Q: The target is the phage head-tail adapter protein from Coriobacteriia: MQGEQVTVIRRTAKRDELGEPAGFTEEREQVENVVVYPGATADLAASRPEGVTVAFTLCFPKSYEGELRGCSVLVRGVEHKVVGDPQRYAPENTPGDWNLTAEVSRTDG

The starting nanobody is: EVQLVESGGGVVQPGGSLRLSCVASRISSRLPFMAWYRQTPGNQRDWLATILYPGAASYADSVKGRFTVSRDNAKNTVYLQMNSLRPEDTALYYCRDAGGGYWGQGTLVTVSS

The two are predicted to dock like this:
Amino acid sequence: MQGEQVTVIRRTAKRDELGEPAGFTEEREQVENVVVYPGATADLAASRPEGVTVAFTLCFPKSYEGELRGCSVLVRGVEHKVVGDPQRYAPENTPGDWNLTAEVSRTDG
Amino acid sequence: EVQLVESGGGVVQPGGSLRLSCVASRISSRLPFMAWYRQTPGNQRDWLATILYPGAASYADSVKGRFTVSRDNAKNTVYLQMNSLRPEDTALYYCRDAGGGYWGQGTLVTVSS
């Protein structure tokens, strides 16, 4: 209700018989009820001018159990890359529906 | 070490509104999970609302639609807007850093005619 649907994409590198790169396998998972916020303010952008501009901060619901490190996320049809290794809070002390905050950046640069 | 200070409690008539504030200090970084609870004498503290940085909010059924939690991340402050107050909302209201387990001192809300 409060959130929107996003798609989490995990790509795993494939290697041929010689250990050389041979493309990717791709797994996609639709995740409901993700709350999407505008990314970091301009005040924080000075530390990420060239490699990372945070487009959105996402709050994932407790029902999502996947790991986000290294994944991409489609937000409103546009692919973004998960920044860092978002960590989930322990559910026993965190009442409410969301327990995982992740920053994502555009991949077009 | 974290210090949480609630304010904004007071006496209000049924149907009225109040806005509570919780200011966090003595912190080294943003507190990601903040929550509101309330307590009547002789009872355990009841969870009311939680807000996950930067703003995802969850509510107990008893207050959904009447209470709104929000946060001003620049001020390390969390708010509880309470509308359509009823006598059964009379309680001591606490904010909590749910991630670290710290509690504020509470602010008293009395709803009576």
């Amino acid at each position: 209700m409060q959130g929107e649907q996003v798609t989490v994409i995990r790509r795993t590198a494939k290697r041929d018989e010689l250990g050389e790169p041979a493309g990717f396998t791709e797994e996609r998972e639709q995740v409901e009820n993700v709350v999407v916020y505008p990314g970091a303010t301009a005040d924080l952008a000075a530390s990420r001018p060239e490699g990372v501009t945070v487009a959105f901060t996402l709050c994932f619901p407790k029902s999502y159990e996947g790991e986000l490190r290294g994944c991409s996320v489609l937000v409103r049809g546009v692919e973004h890359k998960v920044v860092g290794d978002p960590q989930r809070y322990a559910p026993e002390n965190t009442p409410g529906d969301w327990n995982l905050t992740a920053e994502v950046s555009r991949t077009d640069g | 070490e974290v210090q949480l200070v609630e304010s904004g409690g007071g006496v209000v008539q049924p149907g009225g509104s109040l806005r509570l504030s919780c200011v966090a200090s003595r912190i080294s970084s943003r507190l990601p999970f903040m929550a509101w609870y309330r307590q009547t004498p002789g009872n355990q503290r009841d969870w009311l609302a939680t807000i996950l940085y930067p703003g995802a909010a969850s509510y107990a059924d008893s207050v959904k639609g009447r209470f709104t939690v929000s946060r001003d991340n620049a001020k390390n402050t969390v708010y509880l807007q309470m509308n359509s107050l009823r006598p059964e909302d009379t309680a001591l209201y606490y904010c909590r850093d749910a991630g670290g387990g710290y509690w504020g001192q509470g602010t008293l809300v009395t709803v009576s005619s």

A: Every structure and outcome here comes from prediction, not measurement.

Q: Numbering each chain sequentially, is the interaction likely to be reinforced by mutating the binder's Ser58 to Asn?

A: No, it is predicted to be badly undermined. In CDR2, Ser58 rests against target Gly96 and hydrogen-bonds to the Asp97 backbone. The mutant has no reliable pose, but the larger amide may not fit so near the target's main chain.

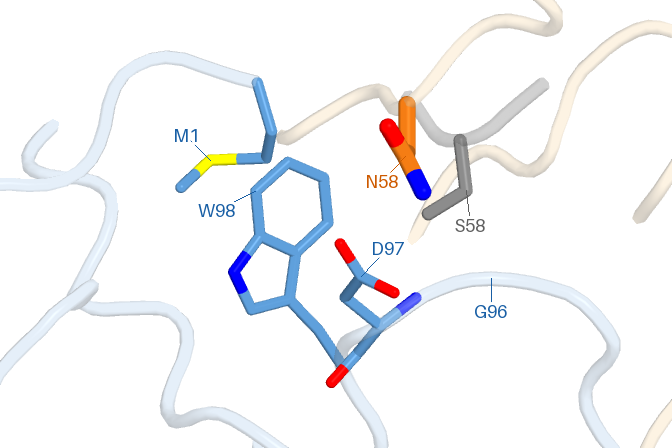
Ser58 (gray) to Asn (orange), with target Gly96, Asp97 and Trp98 in blue. These views use one predicted model apiece and draw its polar contacts as dashes; a bond that most other predictions lack is treated as absent in the text.

Q: Is the Pro54 to Tyr mutant a weaker or stronger partner?

A: Weaker, by prediction. This CDR2 proline lies against target Tyr37 and Thr57. The mutant's placement is uncertain; tyrosine may add too much bulk or relax a turn that proline holds.

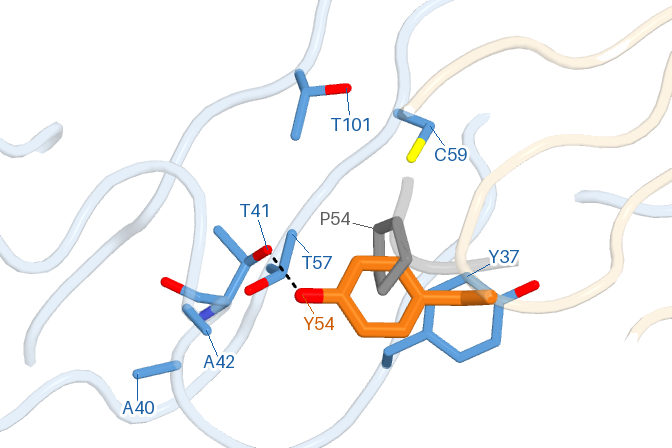
Pro54 to Tyr, near target Tyr37 and Thr57.

Q: Would swapping the incumbent for a mutant with Phe33 to Met and Leu52 to Asn improve our hit?

A: No, a large predicted setback. Phe33 in CDR1 meets target Tyr89, Thr94 and Asn99, while Leu52 in CDR2 nestles among target Cys59, Tyr89, Trp98 and Asn99. No dependable pose emerges. Lost hydrophobic packing is plausible, though neither mutation can be blamed alone.

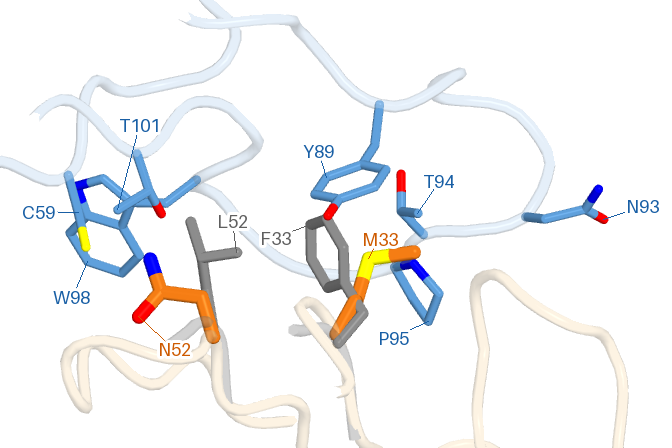
Phe33 to Met and Leu52 to Asn, overlaid on the earlier pose by target Cys59, Tyr89 and Trp98.

Q: If the Thr50 to Glu mutant were built, would it beat the incumbent?

A: Probably not; it is expected to fall short. Thr50 in CDR2 touches target Pro95 and hydrogen-bonds to its backbone. The new contacts are unclear, but a charged glutamate cannot donate that bond.

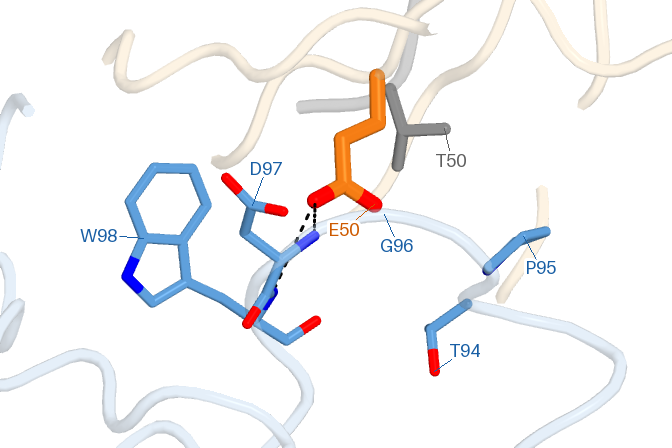
Thr50 to Glu, beside target Pro95 and Gly96.

Q: Would Pro54 to Thr help or hurt?

A: Hurt considerably, the prediction says. Proline's fit against target Tyr37 and Thr57 gives way to an unsettled pose. Since both threonine and tyrosine lose, the ring's shape or rigidity probably matters beyond size.

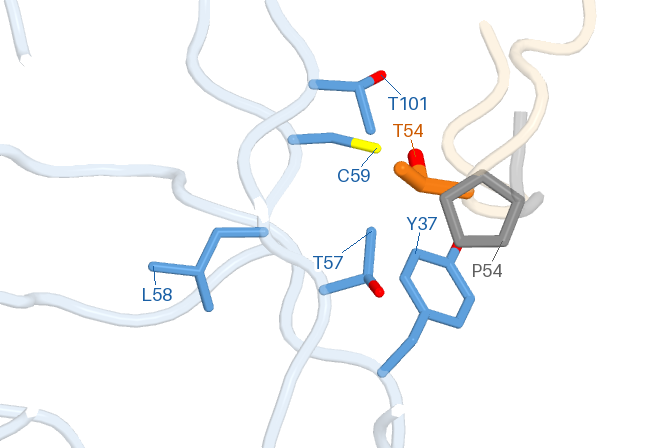
Pro54 to Thr, overlaid on the earlier pose by target Tyr37 and Thr57.

Q: Is Pro32 to Phe likely to reinforce the interaction?

A: No, the modelled interaction is undermined. Pro32 in CDR1 leans on target Tyr89. The mutant cannot be placed reliably; perhaps a large, rigid aromatic ring is awkward here.

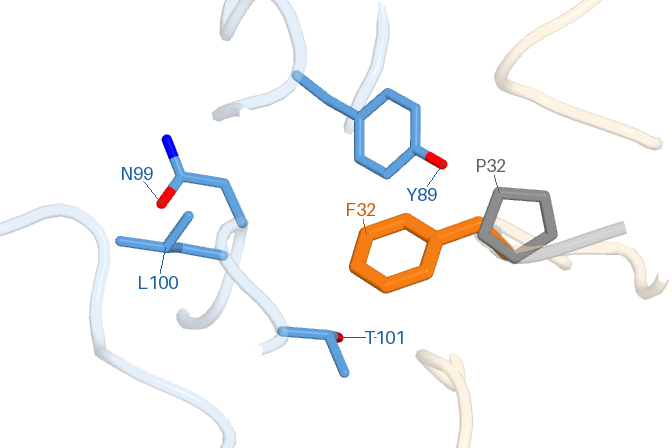
Pro32 to Phe, overlaid on the earlier pose by target Tyr89.

Q: Do Leu52 to Tyr and Ala57 to His together make a weaker or stronger partner?

A: Much weaker, it appears from the prediction. Leu52 fills the patch around target Cys59 and Trp98, and the backbone of Ala57, also in CDR2, bonds to target Gln2. Either enlargement could cause crowding, but there is no trustworthy pose to check.

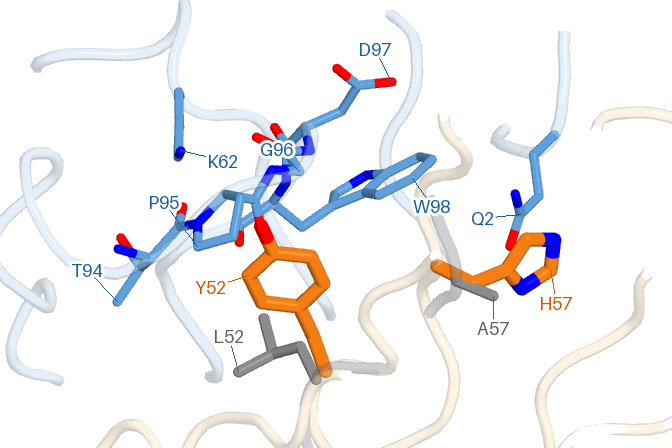
Leu52 to Tyr and Ala57 to His, overlaid on the earlier pose by target Gln2 and Trp98.

Q: Would adopting Ser58 to Tyr with Ala98 to Gly improve our hit?

A: No, a major computed setback, with no settled pose. The mutations remove the serine hydroxyl that bonds to target Asp97 and a CDR3 methyl group where the binder grazes target Asn93. Their effects cannot be separated here.

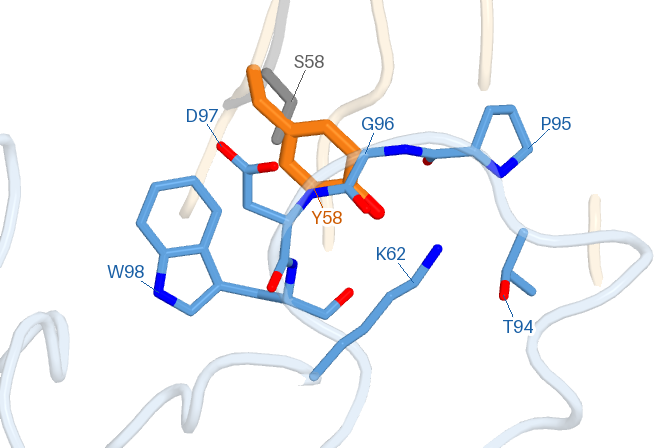
Ser58 to Tyr, overlaid on the earlier pose by target Gly96 and Asp97.

Q: Would a Ser58 to Asp mutant, once built, outbind the incumbent?

A: Probably not; it is predicted to fall far short. Its pose is unresolved, but replacing a hydroxyl with a carboxylate plausibly breaks the bond to target Asp97's backbone and repels that residue's side chain.

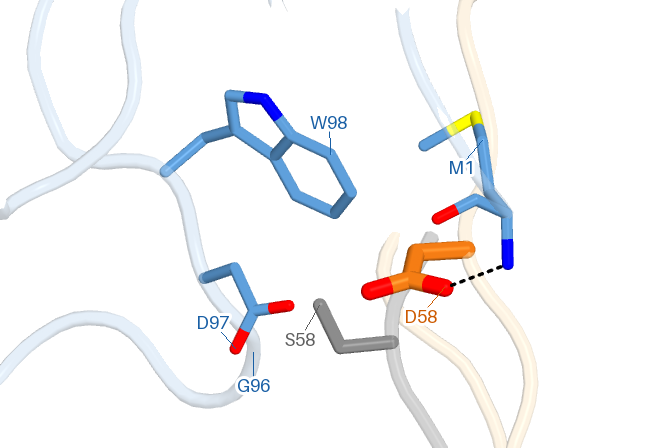
Ser58 to Asp, near target Gly96 and Asp97.

Q: Would Arg96 to Leu plus Gly99 to Glu help or hurt?

A: Help, by prediction, and both CDR3 mutations enter the incumbent. Arg96 only brushes target Asn93, and leucine makes no lasting contact. Glu99 settles against target Tyr89, where glycine offers nothing steady, while binder Thr50 loses its packing against target Pro95. The added contact may explain the gain, but neither mutation is tested alone.

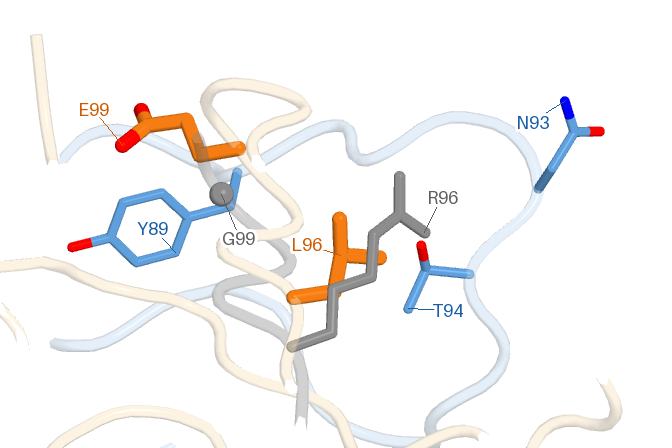
Arg96 to Leu and Gly99 to Glu, with target Tyr89, Asn93 and Thr94.

Q: Is Ala98 to Gly alone likely to reinforce this incumbent's interaction?

A: No, it is expected to undermine it severely. Ala98 now packs against target Thr94, whereas glycine only skims Asn93 and Thr94. The methyl seems to supply useful packing and may also steady CDR3.

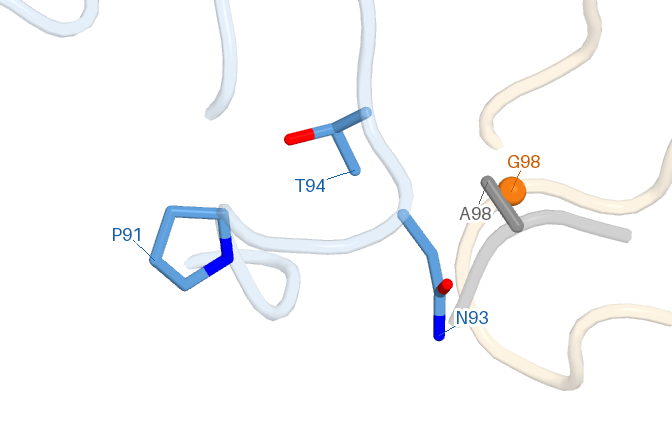
Ala98 to Gly, beside target Asn93 and Thr94.

Q: Is the Thr50 to Ser mutant a weaker or stronger partner?

A: Weaker, as modelled. Both residues hydrogen-bond to the backbone of target Pro95, so the contacts don't explain it. Threonine's branch may help orient the hydroxyl.

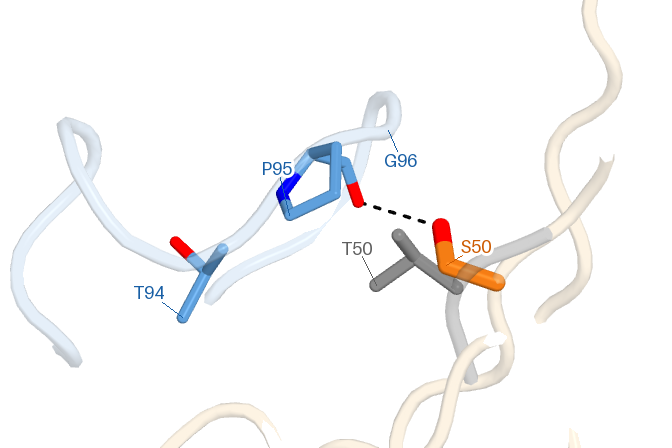
Thr50 to Ser, beside target Thr94, Pro95 and Gly96.

Q: Would trading the incumbent for the Tyr53 to Gly mutant be an improvement?

A: No, a steep predicted setback. Tyr53 in CDR2 bonds through its backbone to target Thr101. Glycine could in principle do the same, yet no firm pose appears, suggesting that extra flexibility unsettles the loop.

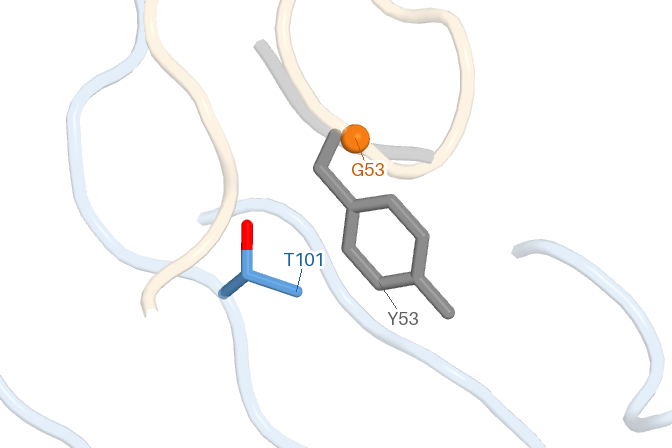
Tyr53 to Gly, overlaid on the earlier pose by target Thr101.

Q: Built on the current incumbent, would Ser58 to Asp beat it?

A: Probably not; again it is expected to trail far behind, with no reliable placement. Serine still engages target Gly96 and Asp97, and the CDR3 mutations apparently make aspartate no more welcome there.

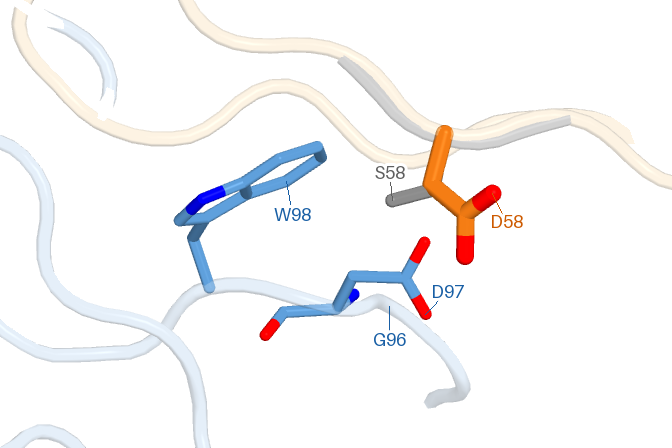
Ser58 to Asp, overlaid on the earlier pose by target Gly96, Asp97 and Trp98.

Q: Would Ala56 to Leu help or hurt?

A: Hurt greatly, according to the prediction. Ala56 in CDR2 tucks against target Val35, Cys59 and Trp98, with a backbone bond to target Tyr37. The mutant's pose is uncertain, but a hollow that suits a methyl probably cannot hold leucine.

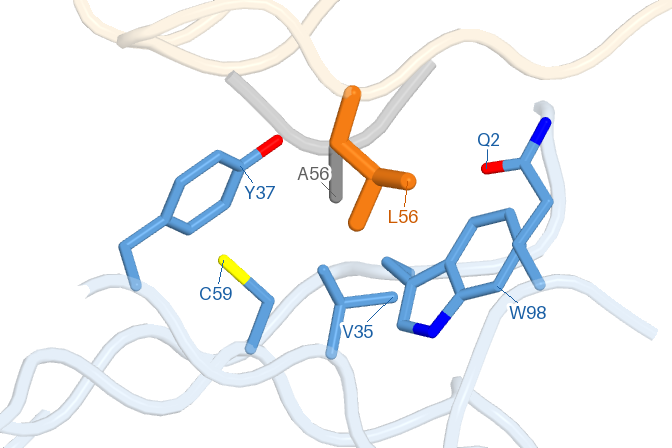
Ala56 to Leu, among target Val35, Tyr37, Cys59 and Trp98.

Q: Is the interaction likely to be reinforced by Phe33 to Tyr?

A: Yes, it is predicted to be reinforced, and this becomes the incumbent. Phe33 by now lies against target Tyr89 and Pro91; tyrosine instead meets target Thr94 and hydrogen-bonds to Lys62. Binder Thr50 also gains contact with target Gly96. A ring with a polar tip seems to suit this partly polar surface.

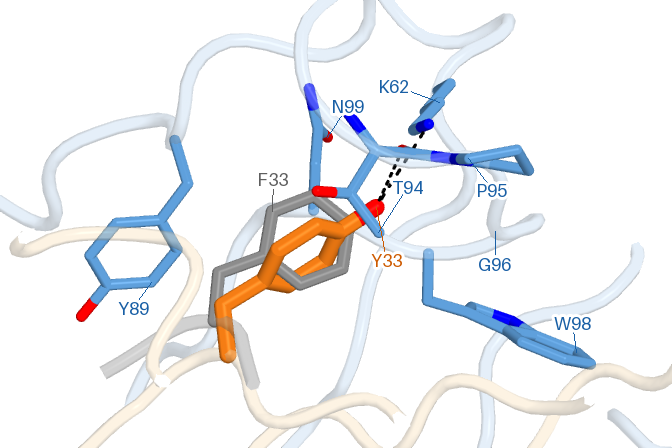
Phe33 to Tyr, with target Lys62, Tyr89 and Thr94.

Q: Does Ala57 to Glu give a weaker or stronger partner?

A: A weaker one, in the computed complex. Its backbone bond to target Gln2 survives, and binder Pro54 gains contact with target Cys59. However, binder Gly55 and Ala56 lose their backbone bonds to target Tyr37, and Tyr33 loses its bond to target Lys62. The longer, charged side chain may nudge CDR2 out of position.

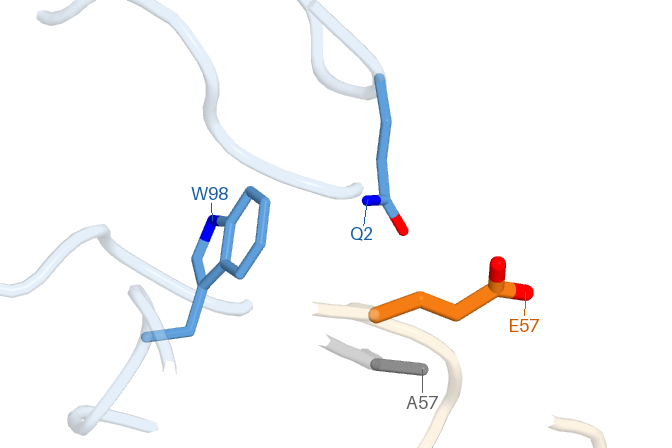
Ala57 to Glu, near target Gln2 and Trp98.

Q: Would switching to the Gly101 to Asn mutant improve our hit?

A: No, the predicted change is lateral, so the incumbent stays. Neither residue at this CDR3 position keeps contact with the target, which probably explains the indifference.

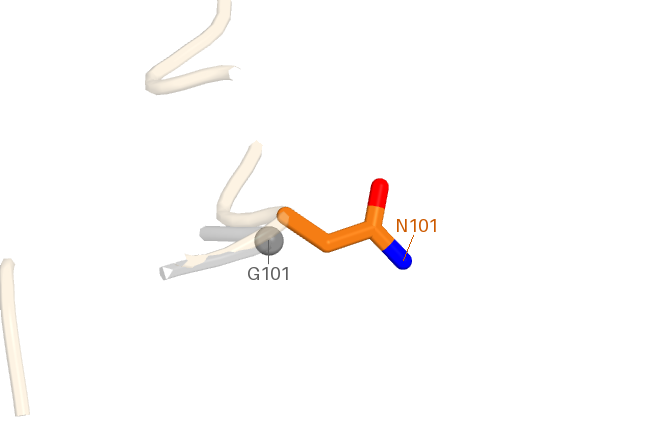
Gly101 to Asn, with no target residue near enough to draw.

Q: Assuming the Pro32 to Leu mutant were built, would it beat the incumbent?

A: Most likely yes, by prediction, so it takes over. Leucine only grazes target Tyr89, which proline packs against. Elsewhere, binder Leu52 gains target Leu100, binder Thr50 trades target Gly96 for Thr94, and Tyr33 loses its bond to target Lys62. The local contact doesn't explain the gain; leucine may allow a reseating that phenylalanine, on the starting design, does not.

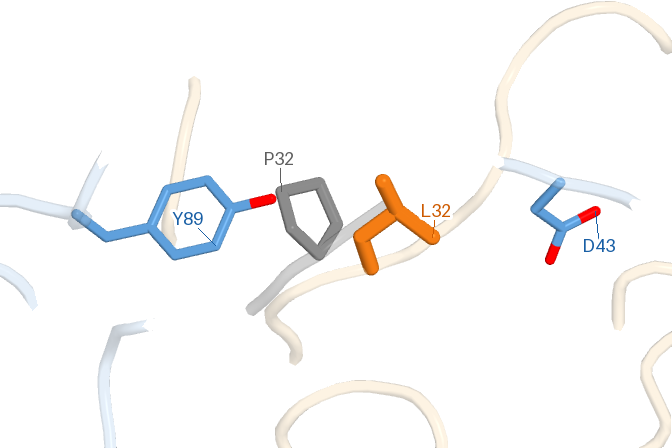
Pro32 to Leu, with target Asp43 and Tyr89.

Q: Which design is best overall?

A: The one carrying Pro32 to Leu, Phe33 to Tyr, Arg96 to Leu and Gly99 to Glu. It is predicted to bind far better than the start, with a confidently modelled interface.

Its sequence is: EVQLVESGGGVVQPGGSLRLSCVASRISSRLLYMAWYRQTPGNQRDWLATILYPGAASYADSVKGRFTVSRDNAKNTVYLQMNSLRPEDTALYYCLDAEGGYWGQGTLVTVSS

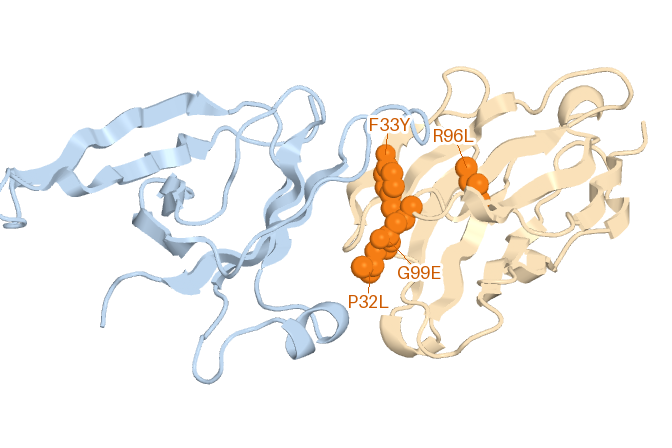
The final complex, target pale blue and binder pale orange, with side chains changed from the start as orange spheres.

Q: What does this target want from a binder?

A: The predictions favor a closely fitted CDR2. That means hydrophobic Leu52 and small Ala56 against target Cys59 and Trp98, rigid Pro54 against target Tyr37, and the short hydroxyl side chains of Thr50 and Ser58 bonding to the target backbone at Pro95 and Asp97. Backbone bonds from binder Tyr53, Gly55, Ala56 and Ala57 reach target Thr101, Tyr37 and Gln2.

Around that core, they favor leucine at binder position 32, with Tyr33, Ala98 and Glu99 covering target Tyr89 and Thr94, although Glu99 is only judged together with Leu96. The framework contributes too: binder Tyr37 bonds to target Thr94, Trp47 rests on target Pro95, and Arg71 forms a salt bridge with target Asp43.

They disfavor enlarging binder Ala56 or Ser58, replacing Pro54, putting acidic side chains at 50, 57 or 58, trimming Thr50 to serine, and using phenylalanine at 32 or glycine at 53 or 98.